Designing a minibinder for a GatB/YqeY domain-containing protein

One arginine stands apart at this site: it sits in a loop, while the other site residues all lie in helices. The target is a GatB/YqeY domain-containing protein from Gemmatimonadota, possibly just one domain of it. All structures and binding effects here are predicted by a model, and none is an experimental result.

Target sequence: MSSRRHIPLSPACMPMTSISDLEQRLRDALDTSRRNRDGDRTKLLTTLLSDVKNRAIETRGTLDEADVVAVLARAHGQRVEAARQMNEAGRRDLAEKEEAQARVIEEFLPPPLAEEDVRRRVRELVAEGVDQMGPLMGRLMPELRGRFDGGEASRIVREELQG

Starting binder, 64 residues: PISFSELKKQFKKELKKKISGDDVIELILSLLSKADPGDDENDDDEYYDPGFFFRIYLDYRSNQ

Here is the predicted structure of the unmutated complex.
């Protein structure tokens, strides 16, 4: 049974810089949509990958998973807001197209965190001895990016430290 | 008929004027009605989509 005992859960499993799993899922989905001749899906996925590429250029050419999630979350929010304004203008036909694109983006977004999940995580950090606002936010925010509002996270941390 | 590049230029020029979201939709549709219908001009299609222009407006608005 040689073998797999040295398949490490350690350094080999945690590359220093690699393409996000989410970015790879988008690329694979694009290839599939092209093979299926799904024109609308292909156009959207191409646009989303362009948004990811532009963000990588803006930052340092390296995006972690949370960065890619944030790009998709922004793209989703733009489509939701566009649909809302198009409906207000009586253009339901245009709004429906934006809504359909938003639904495709949702296939790739992780579920948002509830406030209770964040409070539980804060309490865990405090129990580990991280009981100052700055260090606690520094540990917490990378875990929340793209999944929970940072201003609300700050409020929750202050409340938990206060009492 | 005008080219996509000219449409985009005219759209951005109009955004510099103070304009609301309702007015933006009508502006986009008015400009697209002038587009070469080139249906296929090359369709990459995504550039003649009203949503594409509306998202430019949303980016403009968020930057003030």
């Amino acid at each position: 049974m040689s073998s797999r005992r040295h398949i490490p859960l350690s350094p080999a499993c945690m590359p220093m810089t690699s393409i996000s799993d989410l970015e790879q899922r988008l690329r694979d989905a694009l290839d599939t949509s092209r093979r299926n001749r799904d024109g609308d899906r292909t156009k959207l996925l191409t646009t989303l990958l362009s948004d990811v590429k532009n963000r990588a250029i803006e930052t340092r050419g390296t995006l972690d998973e949370a960065d890619v999630v944030a790009v998709l979350a922004r793209a989703h929010g733009q489509r939701v807001e566009a649909a809302r304004q198009m409906n207000e203008a009586g253009r339901r036909d245009l709004a429906e197209k934006e809504e359909a694109q938003a639904r495709v983006i949702e296939e790739f977004l992780p579920p948002p965190l509830a406030e209770e999940d964040v409070r539980r995580r804060v309490r865990e950090l405090v129990a580990e001895g991280v009981d100052q606002m700055g260090p606690l936010m520094g540990r917490l925010m990378p875990e929340l990016r793209g999944r929970f509002d940072g201003g609300e996270a700050s409020r929750i941390v202050r409340e938990e430290l206060q009492g | 008929p005008i080219s996509f590049s000219e449409l985009k230029k005219q759209f951005k020029k109009e955004l510099k004027k103070k304009i609301s979201g309702d007015d933006v939709i009508e502006l986009i549709l008015s400009l697209l009605s002038k587009a070469d219908p080139g249906d296929d001009e090359n369709d990459d299609d995504e550039y003649y989509d009203p949503g594409f222009f509306f998202r430019i407006y949303l980016d403009y608005r968020s930057n003030q």

That arginine is target R91. Initially, the binder's helix 3 lays F54 across target A82, Q85 and M86, with P50 against target L94 and L58 nearby. Binder R55 and D59 form salt bridges, while helix 2 and a loop add further contacts. Every swap is in the binder, and each trial is built on, and compared with, the running best.

Trial 1 is D49R/R55G. Loop residue D49 sits near the similarly charged target E98, while R55 lies along target Q78 and R79 and forms a salt bridge with E98. Predicted affinity decreases. R49 takes over that bridge and touches target Q101, but it too is near positive R79, and G55 only grazes Q78. Moving the charge probably cannot replace the packing of a long side chain, and glycine may also loosen the helix.

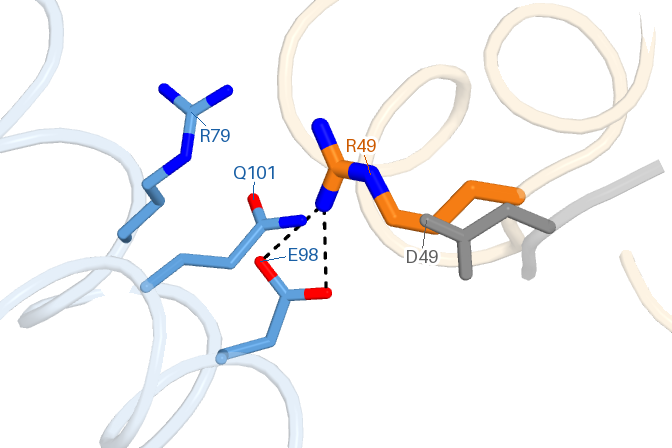
D49R with target R79, E98 and Q101; in all close-ups the old side chain is gray, the new one orange and target residues blue. Here and below, any dashes link polar atoms that lie close in one sampled model; the text follows the consensus of the predictions, so the two can differ.

Trial 2 tries G21N/L58E/R61H. G21 in helix 2 and R61 in helix 3 only brush target Q85, whereas L58 rests against target Q78, E81 and A82. The combination is predicted to be severely damaging, and the model cannot place the binder reliably. A glutamate beside target E81, replacing a hydrophobic contact, is a plausible cause, though the swaps cannot be separated.

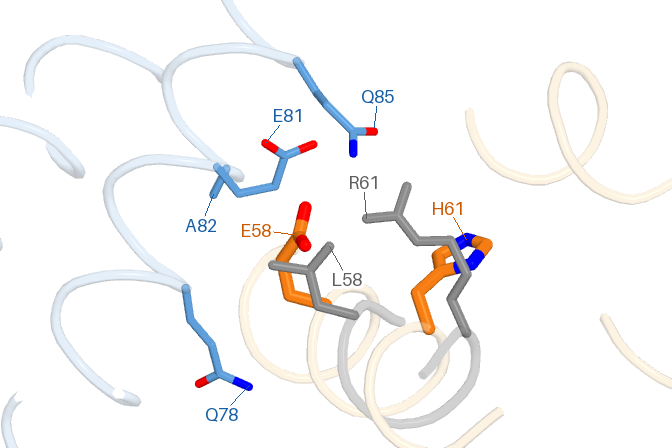
L58E and R61H, overlaid on the earlier pose, with target Q78, E81, A82 and Q85.

Trial 3 pairs D22S/R55K. D22, in helix 2, leans on target A89, and R55 has its packing and its bridge to target E98. This is predicted to be tolerated, with no clear gain, so it is not kept. S22 hardly reaches A89, but K55 reproduces the arginine's contacts. Either long, positive side chain seems to serve at 55.

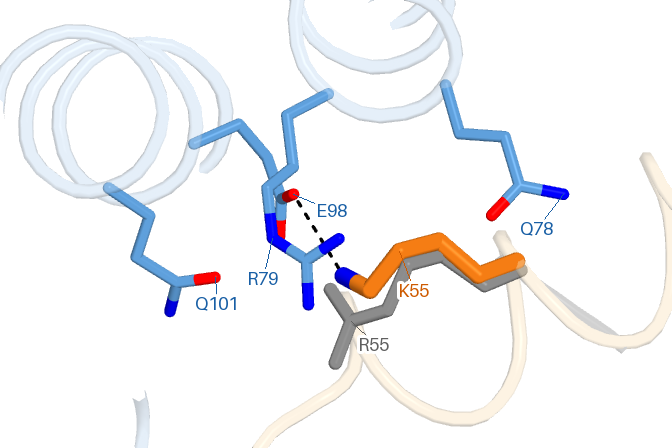
R55K with target Q78, R79, E98 and Q101.

Trial 4 is G51A/R55K. G51, in helix 3, lightly touches target M86 and E98, and R55 again lies along target Q78 and R79. Predicted affinity decreases sharply, and no dependable pose emerges. Since K55 was tolerated alongside S22, suspicion falls on the alanine. The helix may approach the target so closely here that even a methyl group is too much.

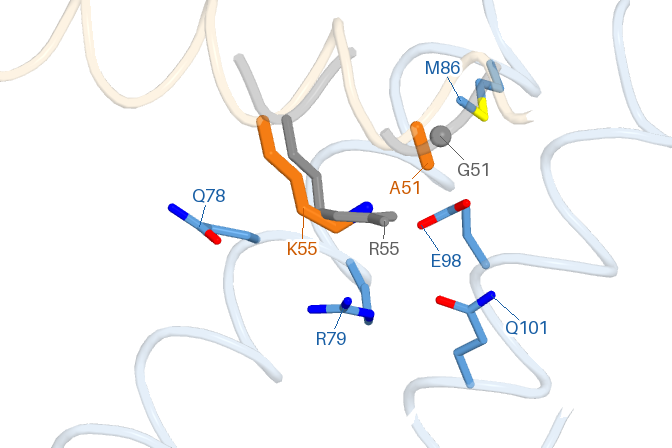
R55K and G51A with target Q78, R79, M86, E98 and Q101.

Trial 5 makes I25M/Y57L. I25 in helix 2 sits against target M86, and Y57 in helix 3 skims target Q85. The pair is predicted to be damaging. The binder shifts: M25 now meets Q85 instead of M86, L57 still skims Q85, and binder L29 reaches target A89. Losing the hydrophobic pairing with M86 may be the cost, although the smaller residue at 57 could contribute.

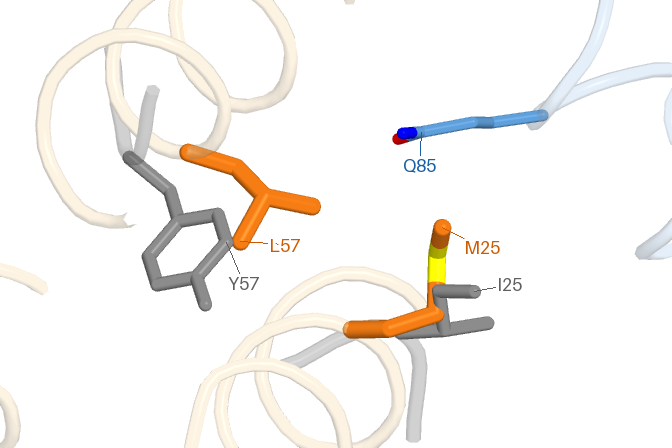
I25M and Y57L with target Q85, the old binder overlaid on the new pose.

Trial 6 combines P50W/R55D/R61P. P50 touches target L94, R55 bridges to target E98, and R61 is marginally in contact with target Q85. Predicted affinity decreases steeply, leaving the binder's placement uncertain. Each swap is a possible cause: tryptophan adds much bulk, aspartate puts a negative charge near E98, and proline can break the late part of helix 3.

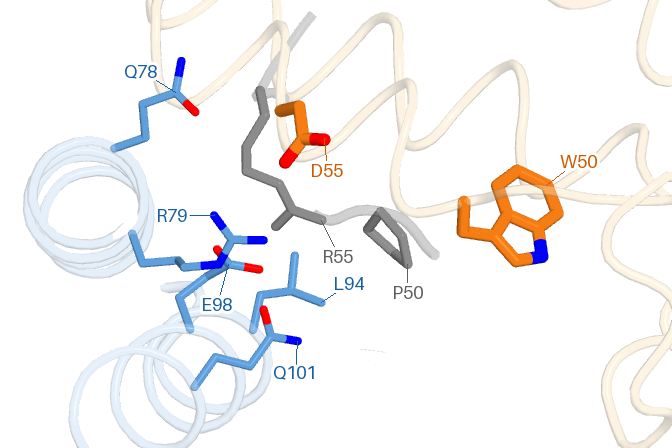
R55D and P50W, overlaid on the earlier pose, with target Q78, R79, L94, E98 and Q101.

Trial 7 is F54V/R55S/L58F, all in helix 3. F54 covers target A82, Q85 and M86, R55 lies along target Q78 and R79, and L58 contacts target Q78, E81 and A82. The model predicts heavy damage and settles on no trustworthy arrangement. Shrinking two central side chains while enlarging another probably spoils the fit, and serine cannot form the salt bridge.

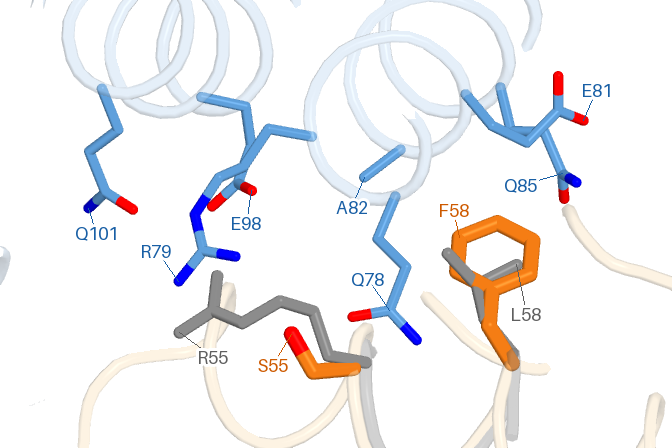
L58F and R55S, overlaid on the earlier pose, with target Q78, R79, E81, A82, Q85, E98 and Q101.

Trial 8 tests G21T/P50Y. G21 grazes target Q85, and P50 rests on target L94. Here predicted affinity decreases. T21 hydrogen bonds to Q85, Y50 touches both L94 and target M86, and the binder moves. Its I25 reaches target R91, and its D40 and Y47 engage target K43. Binder D49 leaves the vicinity of target E98, but R55 loses its bridge to that residue. The new contacts apparently do not repay a displaced helix 3.

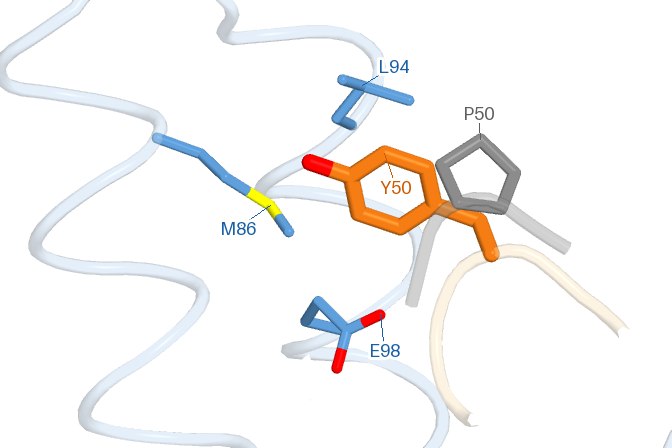
P50Y with target M86, L94 and E98.

Trial 9 brings G51Y/D59W. G51 lies just within reach of target M86 and E98, while D59 in helix 3 forms a salt bridge with target R74 and a hydrogen bond with target Q78. These swaps are predicted to be very damaging, with no reliable complex. Tyrosine would crowd the space that seemed too tight for alanine, and tryptophan removes the charge facing R74. Either might suffice.

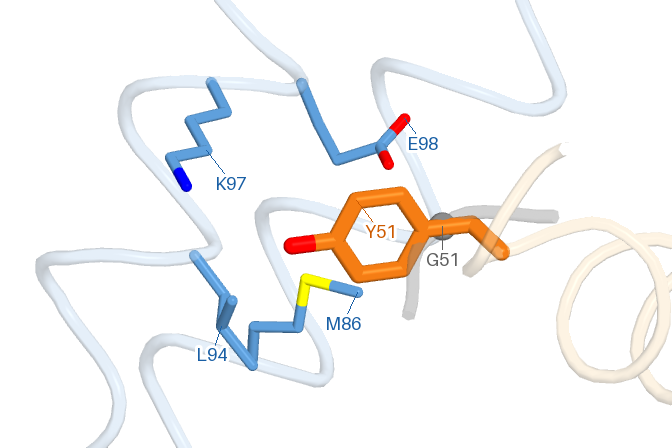
G51Y with target M86, L94, K97 and E98.

Trial 10 is I19L/D22K. I19, in a loop, has no lasting contact with the target, and D22 leans on target A89. Predicted affinity increases, and this becomes the running best. L19 still makes no lasting contact, and K22 touches A89 just as aspartate did. The contacts do not explain the gain, and neither swap can be credited alone.

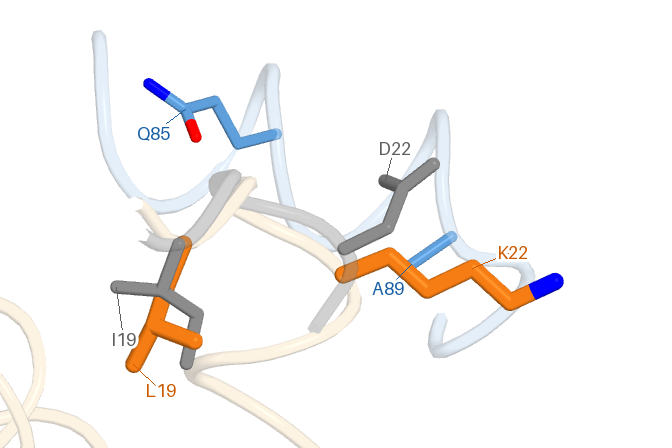
D22K and I19L with target Q85 and A89.

Trial 11, now carrying L19 and K22, adds D44W/G51N/L58H. Loop residue D44 brushes target K43, G51 is close to target M86 and E98, and L58 sits at target E81 and A82. A large decrease in affinity is predicted, and the pose is unresolved. This fits a need for minimal bulk at 51 and an aliphatic side chain at 58, though the tryptophan may share the blame.

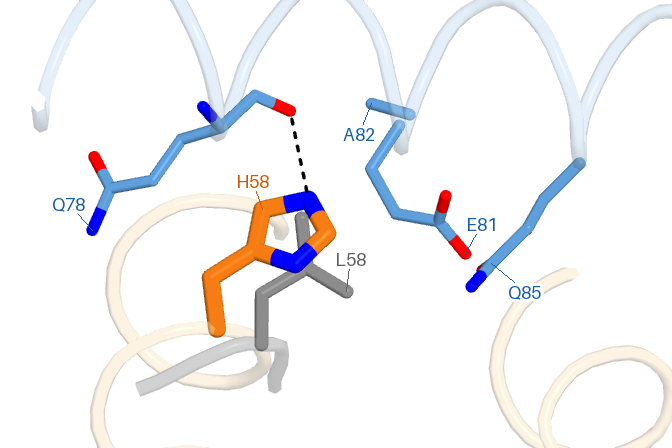
L58H with target Q78, E81, A82 and Q85.

Trial 12 tries E46Q/D59E. Binder E46, in the loop, hydrogen bonds to target T47, and D59 engages target R74 and Q78. Predicted affinity is essentially unchanged, so the running best stands. Q46 gives up the hydrogen bond and merely brushes target K43, while E59 keeps both of the aspartate's interactions. The loop's hydrogen bond looks dispensable, and either acid seems to suit R74.

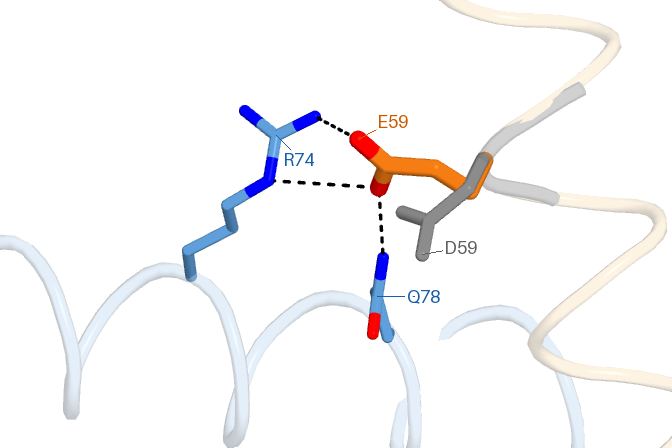
D59E with target R74 and Q78.

Trial 13 introduces two prolines, G21P/D45P. G21 grazes target Q85, and loop residue D45 only skims target K43 in the running best. Both together are predicted to be tolerated, without an advantage, and are set aside. P21 settles against Q85, P45 against K43, and binder R61 gains a hydrogen bond to Q85. These additions may be too peripheral to matter.

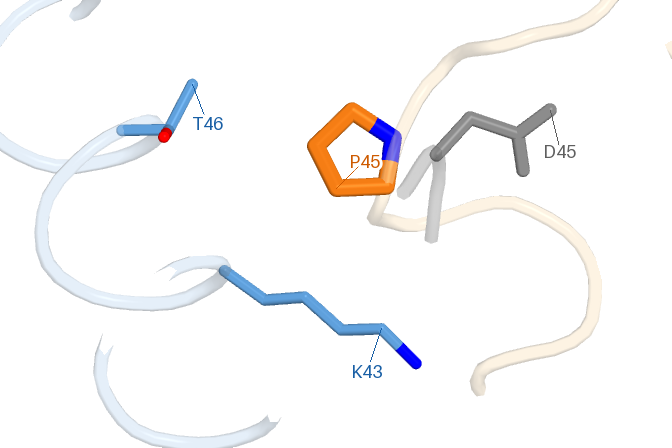
D45P with target K43 and T46.

Trial 14 is G21P/Y47A. G21 has its faint contact with target Q85, and binder Y47, in the loop, has no persistent partner. The prediction hardly moves, and the running best stays. P21 again meets Q85, and A47 makes no steady contact either. Proline seems to fit near the start of helix 2, without evidence that it helps.

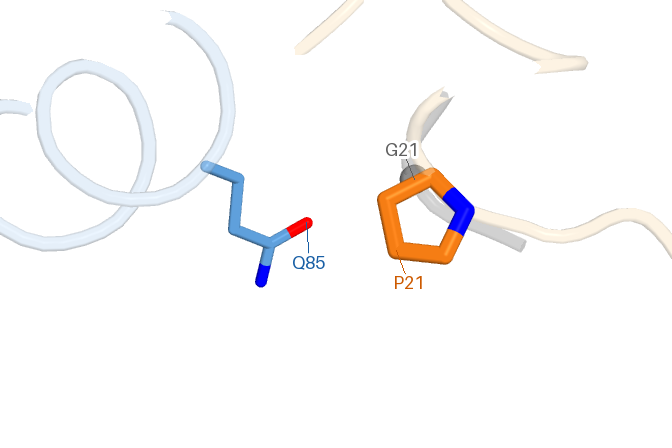
G21P with target Q85.

Trial 15 combines G21P/L29E/E46Q. G21 grazes target Q85, L29 in helix 2 just reaches target R91, and binder E46 hydrogen bonds to target T47. The set is predicted to be advantageous and becomes the running best, with all three swaps carried forward.

E29 forms a salt bridge with R91, P21 rests on Q85, and Q46 has no steady partner. Binder I25 now also touches R91, and binder Y47 lies against target K43 and T46. Binder K22 leaves target A89, and binder D49 is no longer close to target E98. Because P21 and Q46 each appeared in neutral trials, giving the loop arginine an acidic partner is the likeliest explanation, although L29E is never tested alone.

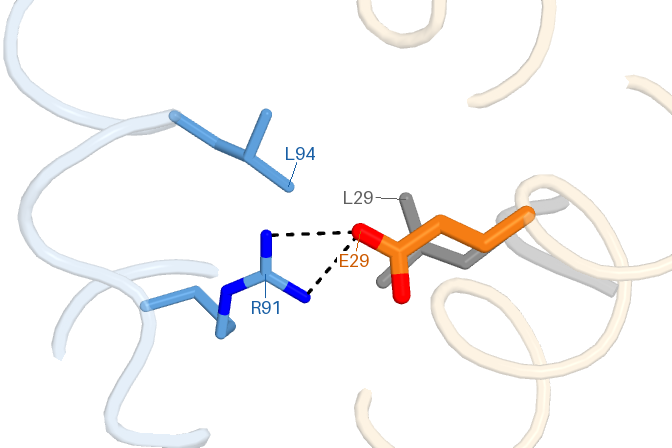
L29E with target R91 and L94.

Trial 16 makes P21S/I25E/L58R. P21 touches target Q85, I25 sits against target M86 and R91, and L58 against target E81 and A82. Predicted affinity decreases greatly, and the model finds no convincing placement. Arginine could in principle pair with E81, and glutamate with R91, but replacing two hydrophobic contacts with charges probably costs more than such pairing could return.

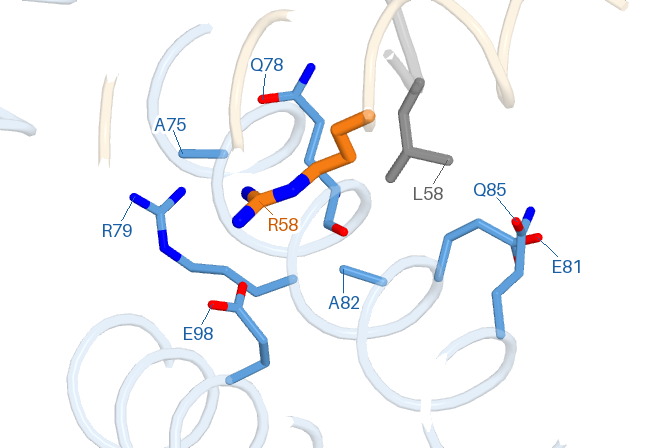
L58R, overlaid on the earlier pose, with target A75, Q78, R79, E81, A82, Q85 and E98.

Trial 17 is Y47Q/R55E/L58S. Binder Y47 lies against target K43 and T46, R55 bridges to target E98, and L58 covers target E81 and A82. This is predicted to be strongly damaging. The binder shifts, and Q47 and S58 have no stable contacts. E55 still touches target Q78, but it loses the bridge and sits near the negative target D51. Lost packing and reversed charge probably both contribute.

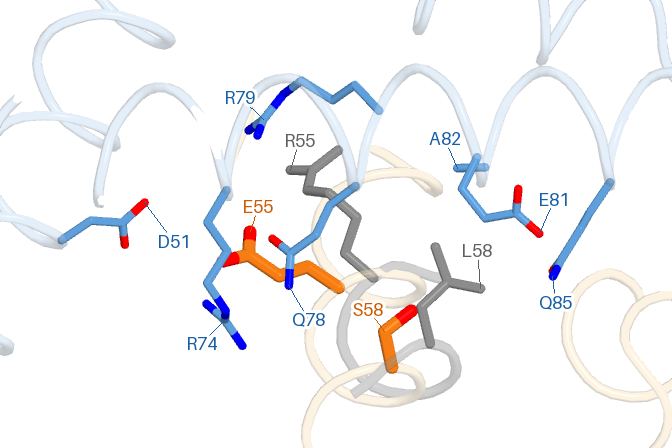
R55E and L58S with target D51, R74, Q78, R79, E81, A82 and Q85.

The overall best is the design from trial 15, which carries I19L/G21P/D22K/L29E/E46Q. Its predicted binding is far better than the start's, and its interface is modelled with confidence.

Final binder: PISFSELKKQFKKELKKKLSPKDVIELIESLLSKADPGDDENDDDQYYDPGFFFRIYLDYRSNQ

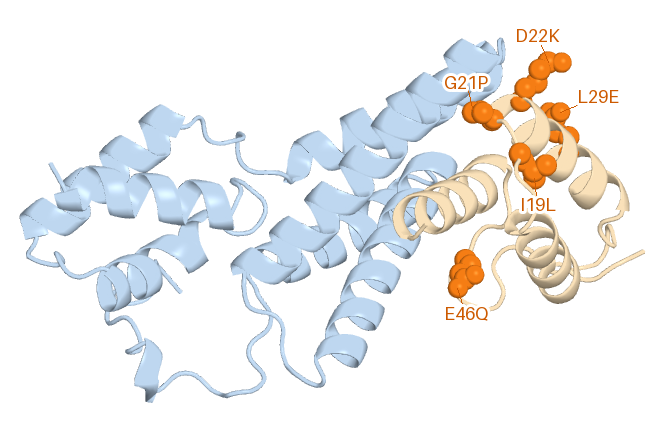
The final complex, with the target pale blue, the binder pale orange and side chains that differ from the start as orange spheres.

Against this target, the predictions favor a hydrophobic center ringed by matched charges. In the binder, that means an aromatic F54 over target A82, Q85 and M86, leucine at 58 against target E81 and A82, compact P50 at target L94, and I25 against target M86 and R91. Glycine is favored at 51, apparently to let the helix come close. Around these, the model prefers arginine or lysine at 55 for target E98, aspartate or glutamate at 59 for target R74 and Q78, and glutamate at 29 for target R91. Binder positions 21, 22, 45 and 46 appear more forgiving.

The predictions argue against any side chain at 51, large aromatics at 50, short or acidic residues at 55, and replacing L58, since every variant that does so fares much worse. Those swaps always come with others, so the individual lessons remain inferences. Extra contacts alone do not ensure higher predicted affinity, especially when they come with a disturbed helix 3.